Side-chain changes in a minibinder against UPF0225 protein O0V09_01700

The target was UPF0225 protein O0V09_01700 from Spongiibacteraceae.

Target sequence: MTTATALCPCGSNKNFADCCQPLLAGEQQAETAEQLMRSRYSAFCQHDVDYLIATHHPSKHEHDDKEQLRQTLASCRWLQLKIVQALQGQADDDSGTVEFIAVYEENKQLFQLCEKSSFIKEDGRWYYLDGIISNSHQAHAAKLGRNDPCWCGSGKKFKKCHG

Starting binder sequence: QELDVSDFSNEELANRAVARRGPGAVARFFIAMGSEFQIERLLRLLSLRNLERLRRALERELPRSRDPEERALIRRILEAVAEQIERKRRQQ

Predicted complex (target, then binder):
């Protein structure tokens, strides 16, 4: 669990309490599509299924199974988020897209998800609609040993960085 | 012509990929992707008919695989396909 004084998992370099925590707690609503996207990533990291369903556009709910989503998230450990580009999606817009790269571990292998996600604002609330996986370079990493260089490029051994 | 994730950008494109490239080619593409999370998202785009065709193609791939980790992946993809088939039938 991310503590209030820890850096937000979304990669904003803000404390969790000052970034995604108020949104996950229902105390604030996202003002921009990017803010919503970052909060949804933090929810993936924390396996917050309720937040993910609540922020997914209502027209898409028939395909969401709470227990199924919980099982799917349990198989992944989310490691890093990088926002590549945000087009529209500002406070005064009604729609926007956010392109991102997320790194996650599944079955002891590392993967990249590159996605262009679509967002819409209805009745003053931002919702996630859907995403297009956009990176043809779906990296499959060999399993990293504890003493191998970390995947992030820091130069540290995996056990001393993201291990 | 190799399949790419862009061939599965929406329902129309995804089902066209199965129709034009065949369920075997799509099965091998999913096996090469390796990520169950991403594969499950793509499976949601396929029609019931194409999901059933994909299931049979995956069943044919399983005995041809000599890698235990690949065989385990194929079995997990088959489970995801079966779950999606059940969901599609409930929506009819």
């Amino acid at each position: 669990m991310t503590t209030a004084t820890a850096l937000c998992p979304c990669g904003s370099n803000k404390n969790f309490a000052d970034c995604c925590q108020p949104l996950l707690a229902g105390e604030q609503q996202a003002e921009t599509a990017e803010q919503l996207m970052r909060s949804r990533y933090s929810a993936f990291c924390q396996h917050d299924v309720d937040y993910l369903i609540a922020t997914h556009h209502p027209s898409k709910h028939e395909h969401d199974d709470k227990e199924q989503l919980r099982q799917t998230l349990a198989s992944c450990r989310w490691l890093q988020l990088k926002i590549v580009q945000a087009l529209q999606g500002q406070a005064d817009d009604d729609s926007g897209t956010v392109e991102f790269i997320a790194v996650y571990e599944e079955n002891k292998q590392l993967f990249q998800l590159c996605e262009k996600s679509s967002f819409i604002k209805e009745d003053g609330r931002w919702y996630y609609l859907d995403g297009i996986i956009s990176n043809s370079h779906q990296a499959h990493a060999a399993k990293l040993g504890r003493n191998d260089p970390c995947w992030c490029g820091s130069g540290k051994k995996f056990k001393k960085c993201h291990g | 012509q190799e399949l790419d994730v862009s061939d599965f950008s929406n329902e129309e494109l995804a089902n066209r990929a199965v129709a034009r490239r065949g369920p075997g080619a799509v099965a091998r593409f999913f096996i090469a992707m390796g990520s169950e999370f991403q594969i499950e998202r793509l499976l949601r785009l396929l029609s019931l008919r194409n999901l059933e065709r994909l299931r049979r193609a995956l069943e044919r791939e399983l005995p041809r695989s000599r890698d235990p980790e690949e065989r385990a992946l194929i079995r997990r993809i088959l489970e995801a396909v079966a779950e999606q088939i059940e969901r599609k039938r409930r929506q009819q």

All structures and binding effects here came from computation rather than measurement.

The first step changed the starting binder, the initial baseline, by Val5→Pro and Arg41→Met. Val5 had rested against target Ile133, while Arg41 had formed a salt bridge with target Glu115 and a hydrogen bond to Tyr128. Here's my read on the prediction: probably a large loss in affinity. No reliable bound arrangement emerged. Methionine cannot replace arginine's charge pairing, a plausible cause, though the two changes were not separated here.

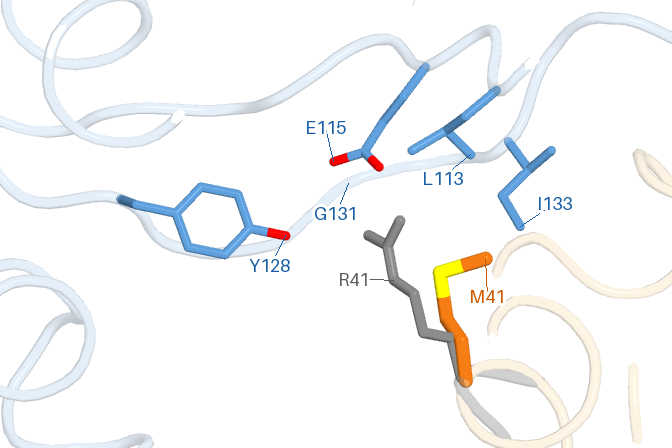
Arg41→Met laid onto the baseline pose, with the old side chain gray, the new one orange, and target residues including Glu115 and Tyr128 blue. Only one of the repeated predictions is pictured each time, with dashes for its possible hydrogen bonds; a bond that most other predictions lack is treated as absent in the text.

The next step combined Asp4→Lys and Ser35→Met. Binder Asp4 had only grazed target Ser136, whereas Ser35, in a loop, had hydrogen-bonded to target Tyr104 and Glu106 and leaned on Phe111. The predicted consequence was greatly weakened binding. The binder could not be placed with confidence. Losing the small serine hydroxyl seemed the likelier cause, but the charge reversal may have contributed.

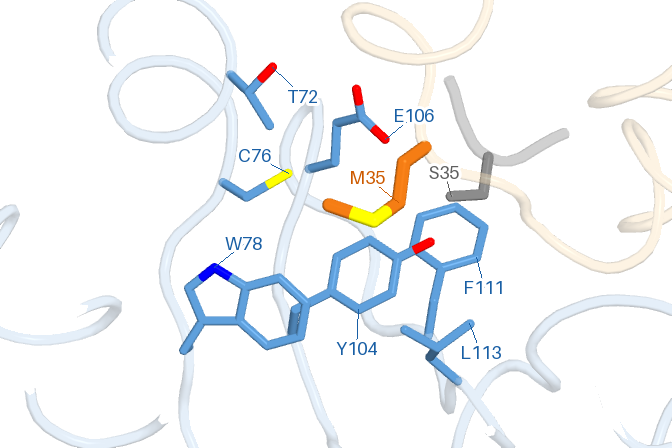
Ser35→Met with target Tyr104, Glu106 and Phe111.

Arg41→Tyr and Arg87→Tyr followed. Arg41, in binder helix 4, had engaged target Glu115 and Tyr128, and Arg87, in helix 6, had lain against target Gln68. For this binder, the pair severely hindered modelled binding. There was no dependable complex to inspect. Tyrosine, like methionine, is neutral, so the missing salt bridge was again a suspect.

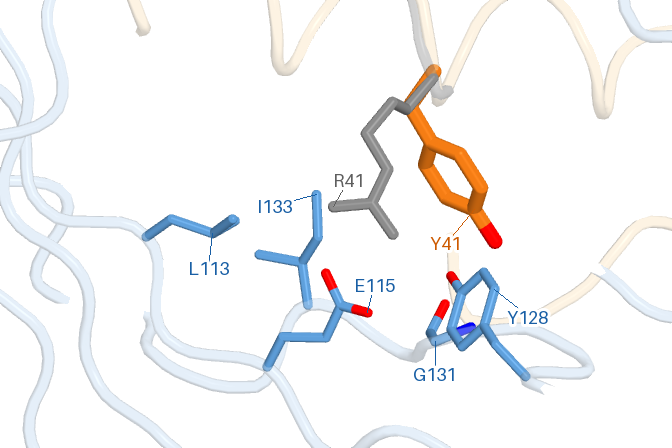
Arg41→Tyr laid onto the baseline pose, with target Glu115, Tyr128 and Ile133.

Then came Glu36→His with Glu83→Gln. Binder Glu36 had hydrogen-bonded to target Asn107 and, through its backbone, to Glu106, whose negative charge lay close to its own. Binder Glu83 had no consistent partner. My read on this prediction: probably a gain in affinity, and the variant became the baseline. His36 kept the backbone bond but not the Asn107 bond, and Gln83 brushed target Gln68 and Gln71. Relief of charge repulsion was a reasonable explanation, although neither change was isolated.

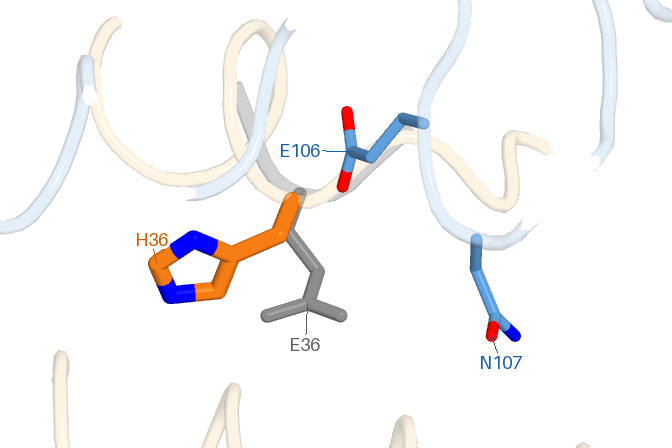
Glu36→His with target Glu106 and Asn107.

Phe37→Ser and Gln38→Ile altered neighbors in binder helix 4. Phe37 had nestled among target Phe44, Thr72, Cys76, Trp78 and Tyr104, with its backbone bonded to Glu106. Gln38 had hydrogen-bonded to target Tyr104 and the Gln112 backbone while touching Leu113. The computed consequence was much weaker binding. No credible pose remained. Serine probably left the aromatic-rich pocket unfilled, and isoleucine could not supply glutamine's side-chain hydrogen bonds.

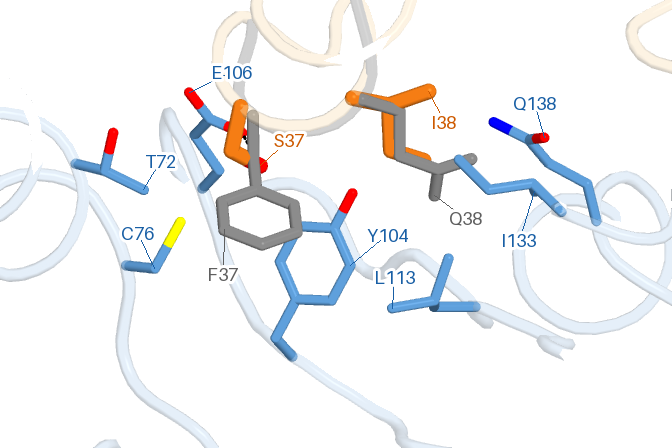
Phe37→Ser and Gln38→Ile with target Thr72, Cys76, Tyr104 and Leu113.

The next step paired Phe37→Trp with Arg41→Val. Binder Phe37 had occupied that pocket, and Arg41 had touched target Ile133 as well as Glu115 and Tyr128. These changes were predicted to hinder binding badly. The binder's placement became uncertain. Tryptophan may have been too bulky, but the loss of Arg41 could have been enough by itself.

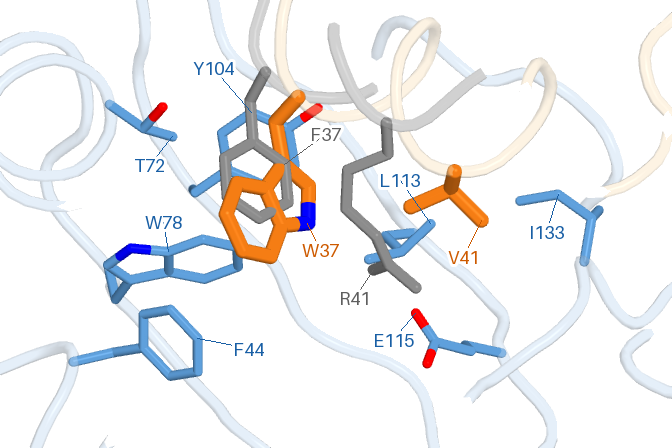
Phe37→Trp and Arg41→Val with target Phe44, Trp78, Tyr104 and Glu115.

Arg87→Gln and Arg90→Leu both fell in binder helix 6. In this baseline, Arg87 had formed salt bridges with target Asp64 and Asp65, hydrogen-bonded to Gln68 and touched Glu62. Arg90 had also paired with target Asp64. Here's my read on the modelling: probably a steep loss in affinity. It gave no trustworthy complex, perhaps because neutral side chains no longer complemented this acidic stretch of the target.

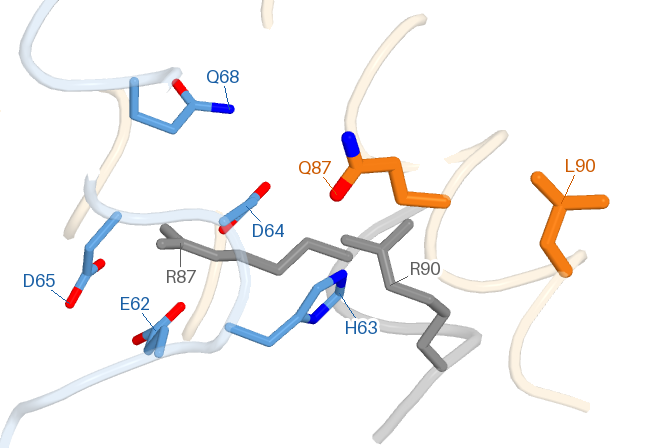
Arg87→Gln and Arg90→Leu with target Glu62, Asp64, Asp65 and Gln68.

Ser35→Leu came with His36→Tyr. Binder Ser35 had contacted target Tyr104, Glu106 and Phe111, while His36 had bonded to Glu106 through its own backbone. The expected consequence was sharply weakened binding. No convincing bound structure was found. Leucine, like methionine, put a larger nonpolar group where a hydroxyl had been, which may explain it, though the added tyrosine could not be excluded.

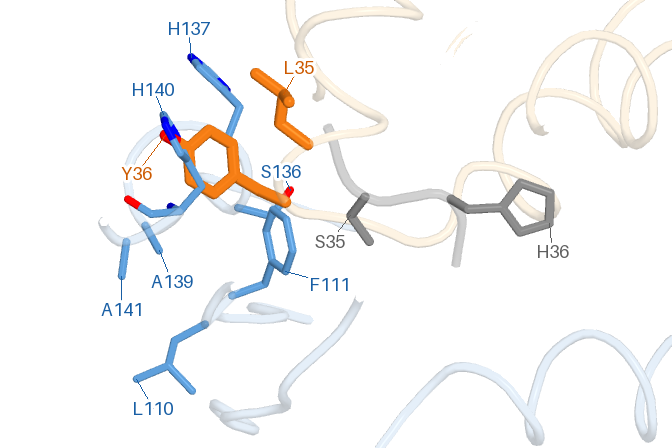
His36→Tyr and Ser35→Leu laid onto the baseline pose, with target Leu110, Phe111 and His140.

Next were Phe37→Lys and Gln83→Glu, the latter restoring the starting residue. Binder Phe37 had filled the pocket by target Trp78, and Gln83 had skimmed target Gln68 and Gln71. For this binder, the combination strongly hindered predicted binding. The pose was unresolved. Burying a charge among aromatic rings is usually costly, so I suspected the lysine, without ruling out the glutamate.

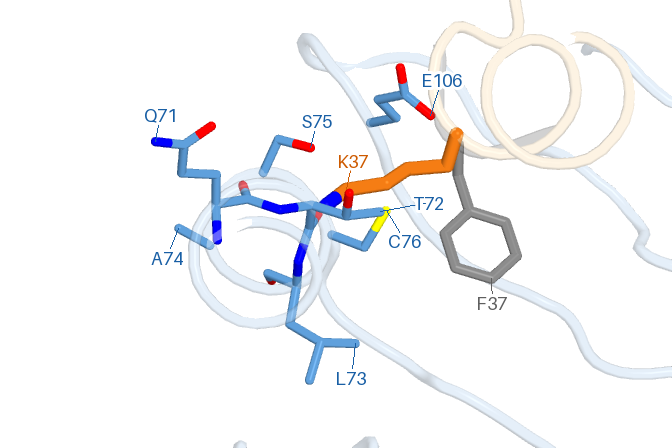
Phe37→Lys laid onto the baseline pose, with target Thr72, Cys76 and Glu106.

Another step combined Val5→Pro and Glu40→Arg. Val5, in binder helix 1, had lain against target Ile133 and Ser134, and Glu40, in helix 4, had hydrogen-bonded to target Thr72. My read on the computed result: probably a gain in affinity, and both changes entered the baseline. Pro5 extended its packing to target Asn135, and Arg40 kept the Thr72 bond. Binder Arg90 traded its salt bridge with target Asp64 for a hydrogen bond to His63. Either broader packing or more positive charge facing an acidic site might have helped. Proline's acceptance here also pointed toward Arg41→Met as the trouble in the first step.

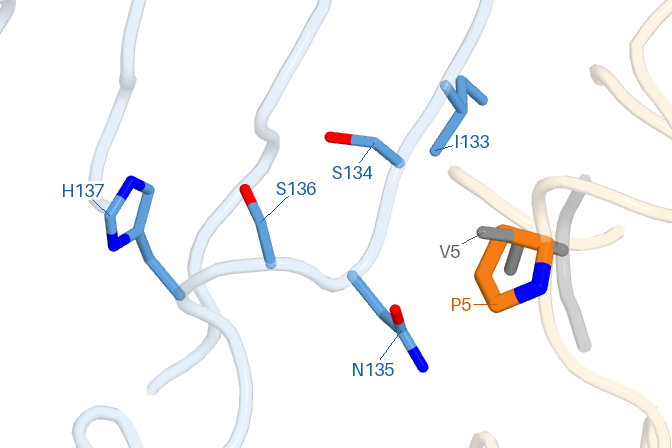
Val5→Pro with target Ile133, Ser134 and Asn135.

Arg87→Tyr was then tried alone. Binder Arg87 had by now formed salt bridges with target Glu62, Asp64 and Asp65. The predicted consequence was weakened binding. Tyr87 hydrogen-bonded to the target's Glu62 backbone and rested on Asp65. Elsewhere, binder Pro5 lost contact with target Ser134 and Asn135, and binder Gln38 lost its bond to target Gln112. A neutral ring was apparently a poor substitute for a positive charge amid these carboxylates.

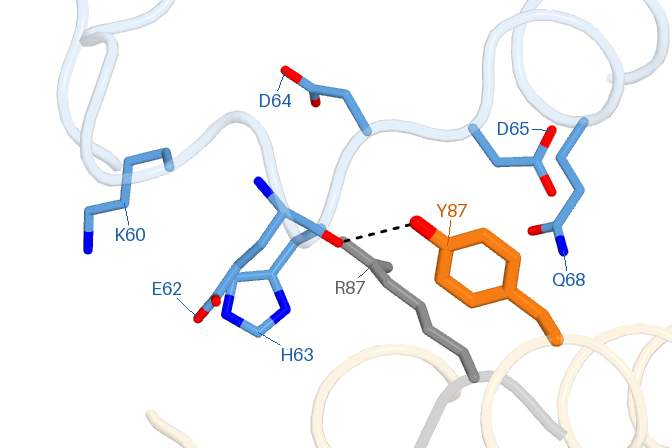
Arg87→Tyr with target Glu62, Asp64 and Asp65.

Phe37→Arg and Arg40→Pro came next. Binder Phe37 had sat in the target's aromatic pocket, and Arg40 had bonded to target Thr72. In the model, this pair greatly hindered binding. The binder had no well-defined position. Arginine likely suited the pocket as poorly as lysine, and proline could also have distorted helix 4.

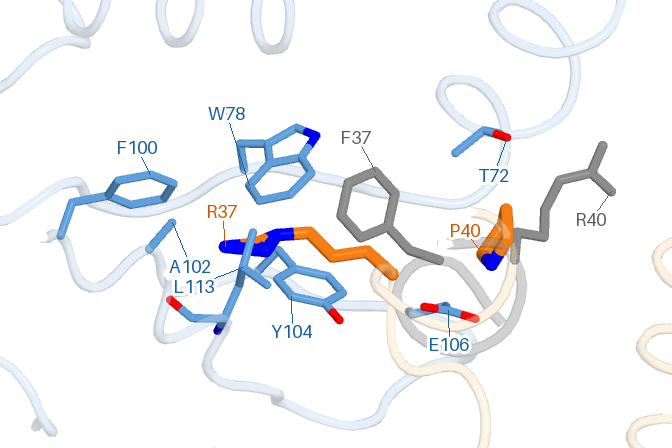
Phe37→Arg and Arg40→Pro laid onto the baseline pose, with target Thr72, Trp78 and Tyr104.

Leu45→Tyr changed a binder loop residue that had made no lasting contact with the target. Here's my read on that prediction: probably a gain in affinity, making this the new baseline. Tyr45 hydrogen-bonded to target Asp130. Binder Arg44 gained a salt bridge with the same aspartate and a bond to the target's Gly131 backbone, and binder Asp4 reached the backbone of target Asn135, although Arg87 lost its salt bridge with target Glu62. The hydroxyl probably supplied an anchor that leucine could not, and may have helped position Arg44.

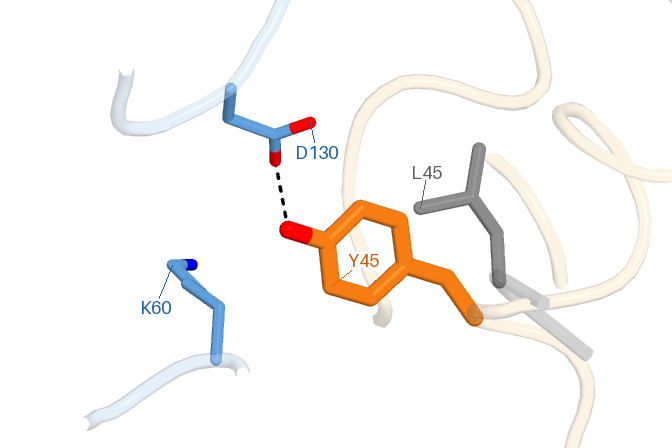
Leu45→Tyr with target Lys60 and Asp130.

Asp4→Asn and Ser6→Gln lay near the binder's amino terminus. Asp4 had bonded to the backbone of target Asn135, and Ser6 had made a backbone-to-backbone hydrogen bond with target Ile133. The computed consequence was roughly preserved binding, and the baseline stayed. Asn4 only grazed Asn135, while Gln6 kept the backbone bond and touched target Ser134. Binder Leu42 also met target Ile133. The extra packing may have offset the lost hydrogen bond.

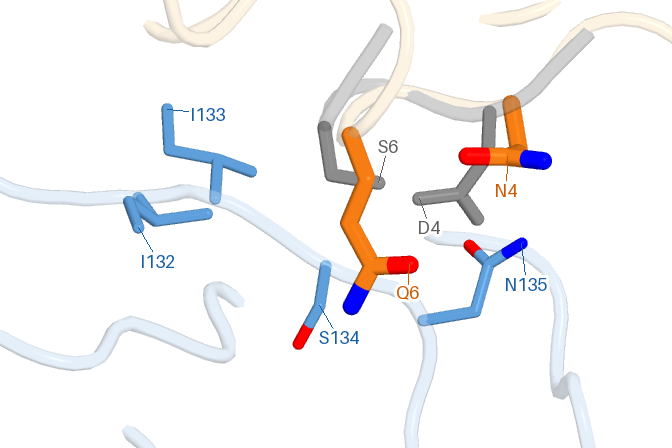
Ser6→Gln and Asp4→Asn with target Ile133, Ser134 and Asn135.

Ser35→Asn replaced the binder serine that had hydrogen-bonded to target Tyr104 and Glu106 beside Phe111. For this binder, the change was predicted to hinder binding, and it was dropped. Asn35 retained the Tyr104 and Phe111 contacts but not the Glu106 bond. Binder Gln38 gained packing with target Ile133, while binder Arg87 lost its bond to target Gln68. Polarity alone seemed insufficient: together with the methionine and leucine variants, this suggested a site suited to a compact hydroxyl.

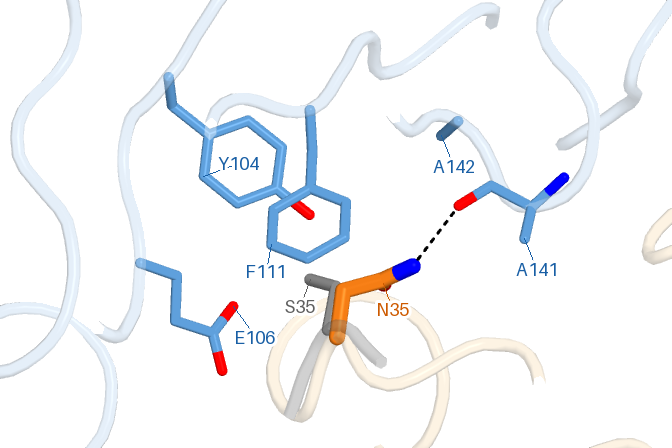
Ser35→Asn with target Tyr104, Glu106 and Phe111.

Gln38→Ile was also tried by itself. Binder Gln38 had bonded to target Tyr104 and the Gln112 backbone and lain against Leu113. My read on the modelled effect: probably a loss in affinity, so the baseline stood. Ile38 touched target Leu113 and His140 but made neither hydrogen bond. Binder Arg44 let go of target Asp130 and Gly131, and Pro5 of target Ser134, though Arg90 regained its salt bridge with target Asp64. Nonpolar packing apparently did not repay the loss of the amide. The milder drop also suggested that Phe37→Ser had added to the damage when the two were paired, albeit on an earlier baseline.

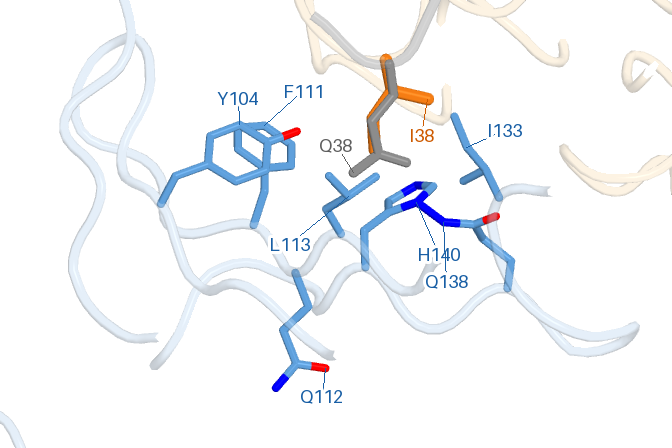
Gln38→Ile with target Tyr104, Gln112, Leu113 and His140.

The best design overall carried Val5→Pro, Glu36→His, Glu40→Arg, Leu45→Tyr and Glu83→Gln. It was predicted to bind far better than the starting binder, with a confidently modelled interface.

Best binder sequence: QELDPSDFSNEELANRAVARRGPGAVARFFIAMGSHFQIRRLLRYLSLRNLERLRRALERELPRSRDPEERALIRRILEAVAQQIERKRRQQ

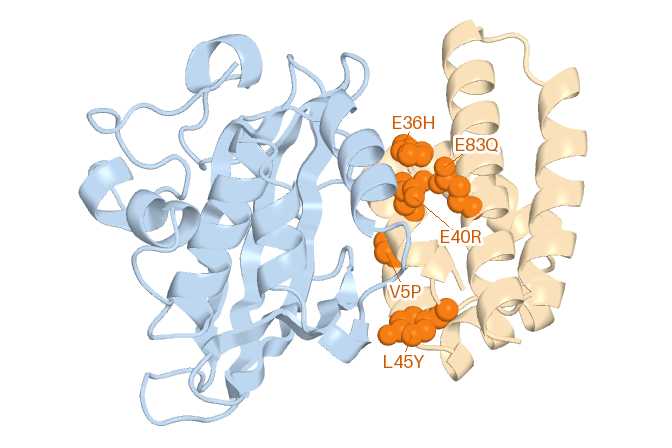
The whole final complex, with the target pale blue, the binder pale orange, and side chains that differ from the start as orange spheres.

The predictions favored an interface centered on binder helix 4 and the loop before it. That meant a small hydroxyl at position 35 for target Tyr104 and Glu106, phenylalanine at 37 for the pocket lined by target Phe44, Trp78 and Tyr104, a glutamine amide at 38 for target Tyr104 and the Gln112 backbone, and arginine at 41 for target Glu115 and Tyr128. Single changes supported the choices at 35 and 38, while the case for 37 and 41 rested on consistent losses in paired changes.

Around that center, the predictions favored tyrosine at binder position 45, joining Arg44 at target Asp130, and arginine at 87 facing target Asp64 and Asp65. Binder Pro5 along target Ile133 to Asn135, and the replacement of binder glutamates at 36, 40 and 83, were favored too, though only as parts of pairs. They argued against small or charged residues in the aromatic pocket, larger side chains at 35, trading hydrogen-bonding groups for nonpolar ones, and removing positive charge opposite the target's acidic residues.